The target is ribosomal large subunit pseudouridine synthase B, possibly one domain of it: MQALKYTSREVNRNFRIKVSGLGIHELKGFTGFVGLVGSELANNLLDRAFRSRADKVECKLRRGLKITFYYK
The starting binder is a 73-residue minibinder: MSELERFIRRILASDMSPEEAAERISAKAMRDGDLEVNLPGSPEEQEEFGKDMTLALVRILRARGFPAAPANQ

This is the structural model for those sequences.
Amino acid sequence: MQALKYTSREVNRNFRIKVSGLGIHELKGFTGFVGLVGSELANNLLDRAFRSRADKVECKLRRGLKITFYYK
Amino acid sequence: MSELERFIRRILASDMSPEEAAERISAKAMRDGDLEVNLPGSPEEQEEFGKDMTLALVRILRARGFPAAPANQ
Repeated sequence: MQALKYTSREVNRNFRIKVSGLGIHELKGFTGFVGLVGSELANNLLDRAFRSRADKVECKLRRGLKITFYYK
Repeated sequence: MSELERFIRRILASDMSPEEAAERISAKAMRDGDLEVNLPGSPEEQEEFGKDMTLALVRILRARGFPAAPANQ
């Protein structure tokens, strides 16, 4: 298990994580996200989102089922 | 309900591992043009990000009790 690289305060200040679709309206907050996906996957995804320098990073599986990372 | 959503519900109702589920769901979505990744980078980077984001979705869905209990429970 890889140690978490990011603090919840740092991520929540700079990112908003939204999960929606299939009966999920929204999942906000870094701690909830890490608890569901695990620190290794969270680090991997956040590393790539941070390195992209994009204001918004999104993966969408058809209409309405998505994960969005908002930068700022 | 779309064909992809029906496929996801069937896969997640099985005993399949989260990793295998994510591979099947992302592969089908990519074949059918249903996977959209908004990450700057090469096609290979976008594909890998899409697979890993799908795995995150599978883990979240499983942890939240998806698929839901049978209707009229």

The target offers two neighboring surfaces. One is greasy, built from strand residues such as V19, L27, V57, C59, I67 and F69 and helix residues F33, L36, V37, L41 and L45, with R48 at its edge. The other is the strand stretch K60, L61 and R62, which brings positive charge. The binder lays its third helix, roughly F49 to L61, over the first and runs a loop, D34 to P40, along the second. Everything said here about binding is inferred by computation; none of it has been observed in an experiment.

What happens if two greasy residues of the binder's third helix change together, L57I+I60N? Computed binding falls a long way, and the working design stays as it is. L57 sits against the target's L65 and I67, and I60 fills a pocket of V19, L27, F33, L36 and V37. The model finds no reliable placement for the double mutant, so its new contacts can't be read. Polar asparagine probably suits that pocket poorly, though the pair doesn't separate the two mutations.

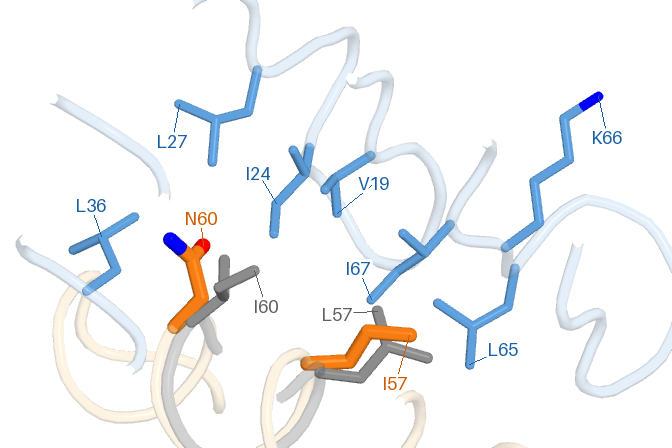
L57I+I60N laid onto the earlier design's pose, with old side chains gray, new ones orange and target residues including V19, L27, L36 and I67 blue. In every panel, a dashed line is a polar contact in that particular model; a bond that most other predictions lack is treated as absent in the text.

Suppose instead that the same helix takes on charge, with I60E+L61K. How does it fare? This design is far inferior by the score and is set aside. I60 starts in the same greasy pocket, while L61 lies on the target's L22 and I24. Again no dependable pose emerges. Charged side chains likely pay a price for being buried among nonpolar ones, but the share owed to each mutation is unknown.

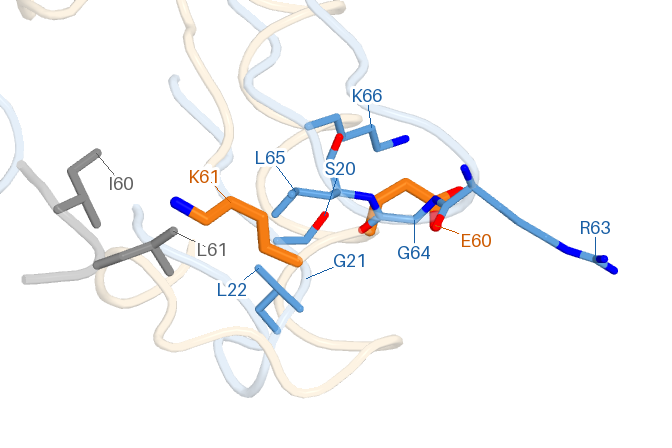
I60E+L61K laid onto the earlier design's pose, near target residues L22, R63, L65 and K66.

Does a lysine fare better one turn earlier, in L55K+I60N? Computed binding drops steeply, and the working design is unchanged. L55 rests on the target's L41, a purely nonpolar partner, and I60 is in its usual pocket. The pose is too uncertain to show what K55 or N60 touches. Both mutations put polarity against greasy residues, which may be the trouble.

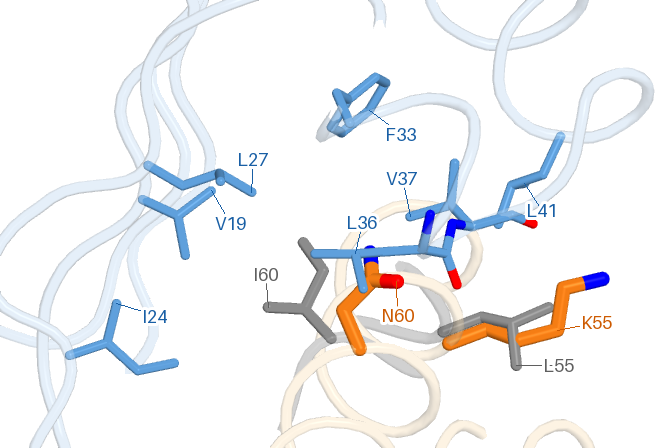
L55K+I60N laid onto the earlier design's pose, near target residues V19, L27, L36 and L41.

Now the loop: D34 pairs its charge with the target's R62, so what does D34L+K51R do? Computed binding goes up, and this becomes the working design. D34 also shares a backbone H-bond with R62; L34 gives up both links and keeps only side-chain packing there. Elsewhere, the binder's E5 gains a salt bridge with R62, S2 an H-bond to it, and A29 a contact with L61, while L35 leaves L61 and P40 leaves S52 and A54. Residue 51 has no steady target contact before or after. E5 may be supplying the negative charge that D34 gave up, but the two mutations aren't tested apart.

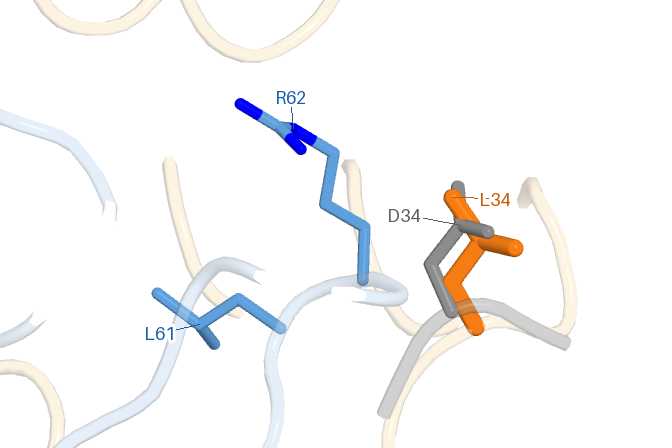
D34L beside target residues L61 and R62.

With L34 and R51 in place, can position 55 carry an arginine, L55R? By the score this design is inferior, and it isn't kept. L55 lies firmly on the target's L41, whereas R55 only grazes it. A charged side chain gains little from a leucine, the likeliest reason. Contacts with R62 from S2, L4 and E5 also disappear, though L34 gains a backbone H-bond with it.

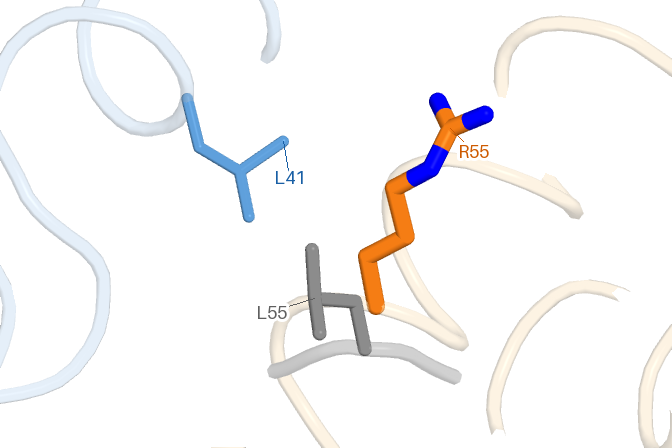
L55R beside target residue L41.

What does a proline do in the third helix, as E48P? Computed binding goes down, so the working design stands. Binder residue 48 has only slight contact with the target's R48, before and after, so the contacts don't explain the loss. Proline fits poorly inside helices, which may matter more here than anything at the interface.

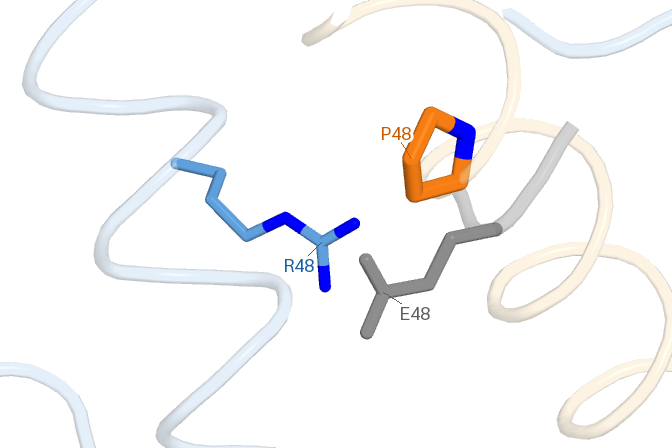
E48P beside target residue R48.

Would an aromatic ring at the loop position do more than leucine, as L34F? It is inferior by the score and is dropped. L34 lies against the target's R62; F34 leaves it for a light touch on K60 and L61, and E5 loses its salt bridge with R62. The bulkier ring perhaps doesn't fit where leucine does.

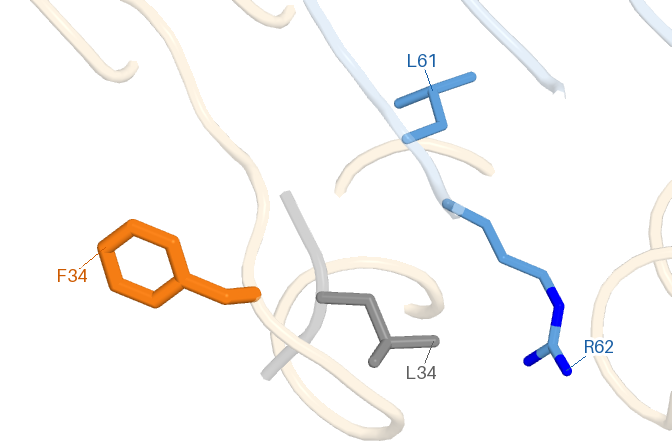
L34F beside target residues L61 and R62.

How about a subtler change at 34 joined to a polar one nearby, L34I+L39N? Computed binding falls sharply, and the working design remains. I34 still packs against R62 and adds a backbone H-bond with it, while E36 gains a salt bridge with K60. But N39 keeps V57 and loses S52, and S2, L4 and E5 all lose their hold on R62. Polar asparagine is probably a weaker partner for V57 than leucine, though the pair leaves this unproven.

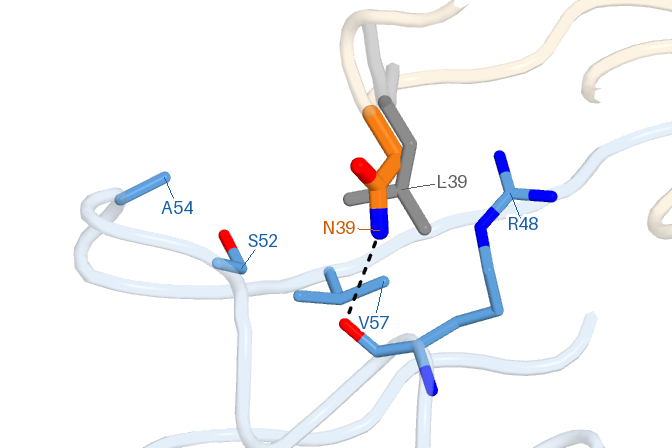
L39N beside target residues R48, S52, A54 and V57.

If the greasy pocket at position 60 receives a larger side chain, in L35I+I60F, does binding improve? Computed binding goes down, and neither mutation is retained. Yet contacts grow: F60 keeps I17, V19 and L36 and adds H25, E26 and L27, while I35 settles on C59 and L61, which L35 only brushed. E5 does lose its salt bridge with R62. The added contacts don't explain the result; a ring may be too bulky for the pocket.

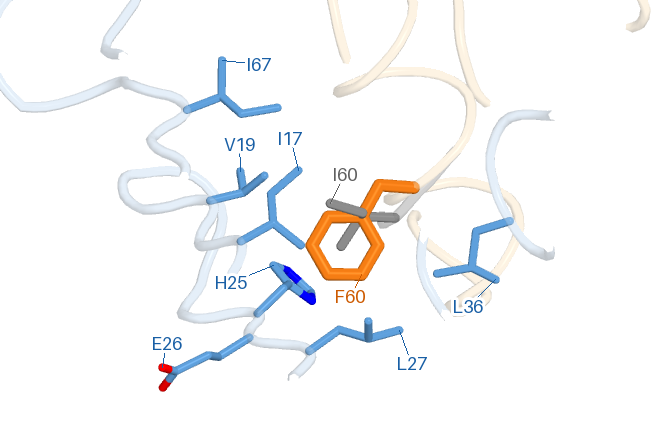
I60F beside target residues I17, V19, L27 and L36.

What if two leucines of the third helix both become glutamate, L55E+L57E? This design is vastly inferior by the score, and the working design holds. L55 covers the target's L41, and L57 lies on V19 and I67. No trustworthy pose is found for the mutant. Negative charge set against nonpolar residues is the plausible cause, with the two positions untested singly.

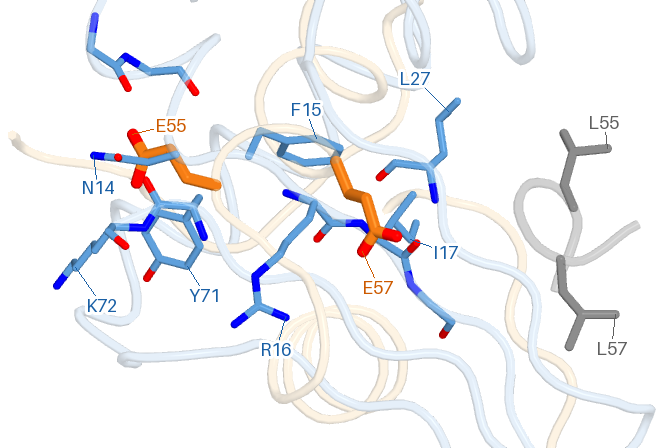
L55E+L57E laid onto the earlier design's pose, near target residues V11, F15, I17 and L27.

Does the helix need its acids near the target's R48, or will E48Q+D52S serve? Computed binding goes down, and the acids stay. D52 packs against L41 and forms a salt bridge with R48; S52 makes only faint contact with L41, N44 and L45. Residue 48 touches R48 lightly either way. Serine has no charge to offer R48, a likely part of the loss.

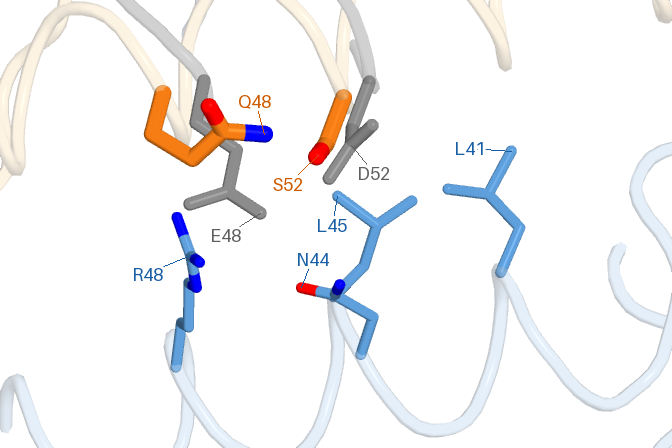
E48Q+D52S beside target residues L41, N44, L45 and R48.

Is methionine a fair stand-in for leucine in the loop, as L39M? The score puts it below the working design, which stays. M39 keeps both of L39's partners, S52 and V57, so the local contacts don't explain the drop. Around it, S2 switches from R62 to the backbone of R63, and L4 and E5 let go of R62, while L34 gains a backbone H-bond there.

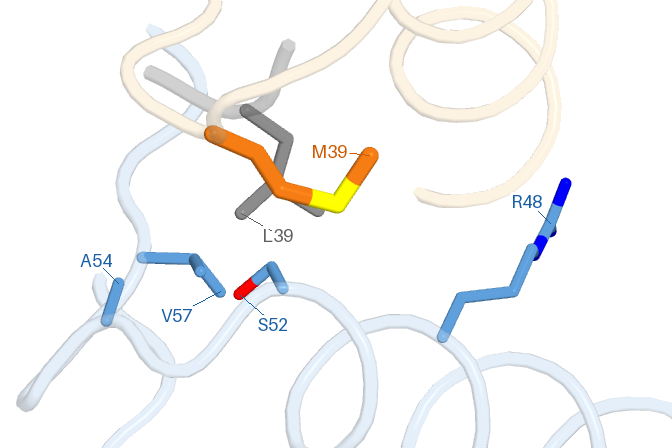
L39M beside target residues R48, S52, A54 and V57.

What does L34I do on its own? Computed binding goes down, so L34 is kept. I34 holds R62 and even adds L61, so contacts offer no explanation; the different branching of isoleucine may matter. The earlier pair with L39N falls much further, which suggests that N39 adds a cost of its own.

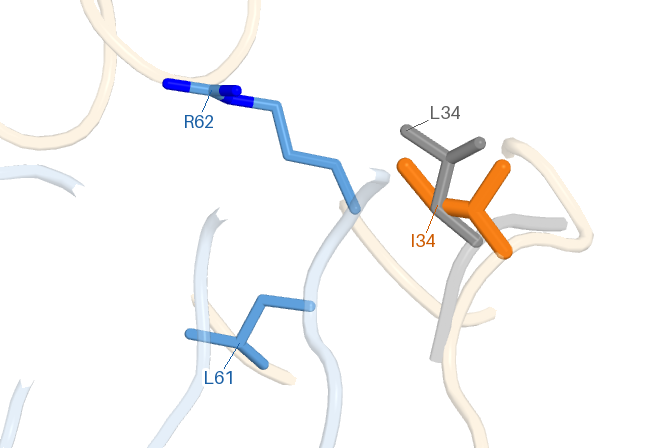
L34I beside target residues L61 and R62.

Can the helix tolerate an acid at its greasy center, M53D? Computed binding collapses, and the mutation is rejected. M53 reaches the target's L45, V57, C59, I67 and F69, and the model can't place the mutant with confidence. Burying a negative charge among such residues is probably very unfavorable.

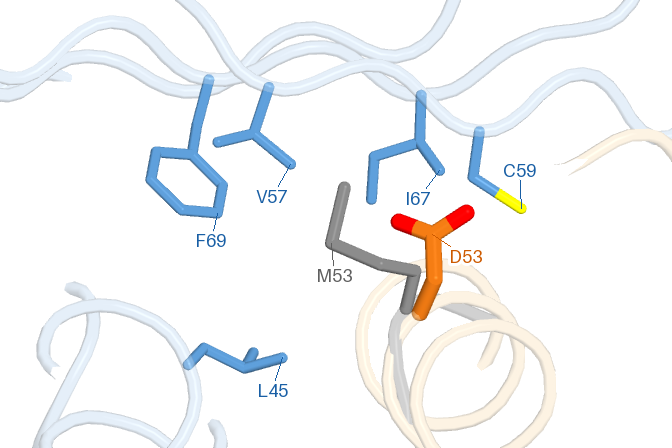
M53D laid onto the earlier design's pose, near target residues L45, V57, C59, I67 and F69.

And if position 53 stays nonpolar while a nearby arginine is trimmed, M53L+R64A? By the score it is far inferior, and the working design survives. L53 keeps L45, C59 and I67 but loses V57 and F69. The side chain of R64 makes an H-bond to the backbone of E26, which alanine can't replace. Either loss could contribute; the pair doesn't say which dominates.

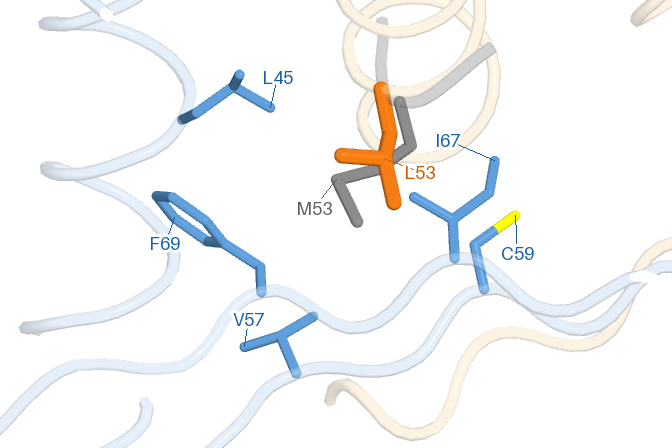
M53L beside target residues L45, V57, C59, I67 and F69.

Finally, what does L57M do? Computed binding goes up, and M57 joins the working design. L57 lies on the target's V19 and I67; M57 keeps both and adds L61. Methionine's longer, flexible, still nonpolar side chain probably lets it cover more of this surface.

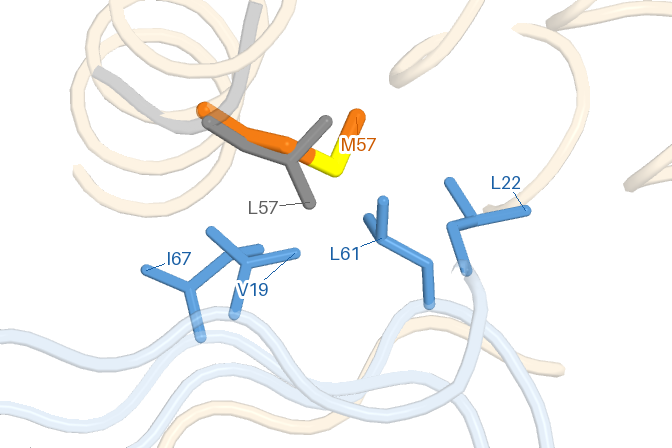
L57M beside target residues V19, L22, L61 and I67.

The best design overall therefore carries D34L, K51R and L57M, and its computed binding is far above that of the start: MSELERFIRRILASDMSPEEAAERISAKAMRDGLLEVNLPGSPEEQEEFGRDMTLAMVRILRARGFPAAPANQ

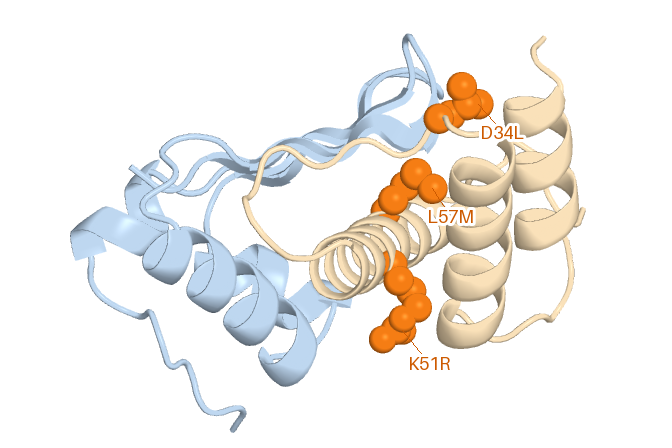
The whole final complex, with the target pale blue, the binder pale orange and the side chains that differ from the start as orange spheres.

What does this target want from a binder? Above all, the predictions favor a helix with a nonpolar face. Position 53 should reach L45, V57, C59, I67 and F69: aspartate there is ruinous by the score, and leucine looks doubtful, though it was tried only alongside R64A. Position 57 favors methionine over leucine. Position 55 favors leucine against L41, since arginine alone lowers the score and lysine and glutamate fail in pairs. Position 60 favors isoleucine; asparagine, glutamate and phenylalanine all lose there, but always with a partner mutation.

At the helix's edge, the predictions favor keeping D52 near N44 and R48, and avoiding proline at 48. In the loop, leucine is favored at 39 over methionine, and probably over asparagine. At 34 it beats phenylalanine and isoleucine, while its advantage over aspartate comes bundled with K51R. The salt bridge from E5 to R62 vanishes in several losing designs, but it is also absent from the final interface, so it is no reliable guide. The clearest thing to avoid is charge facing the greasy surface; more contacts alone don't promise a better score.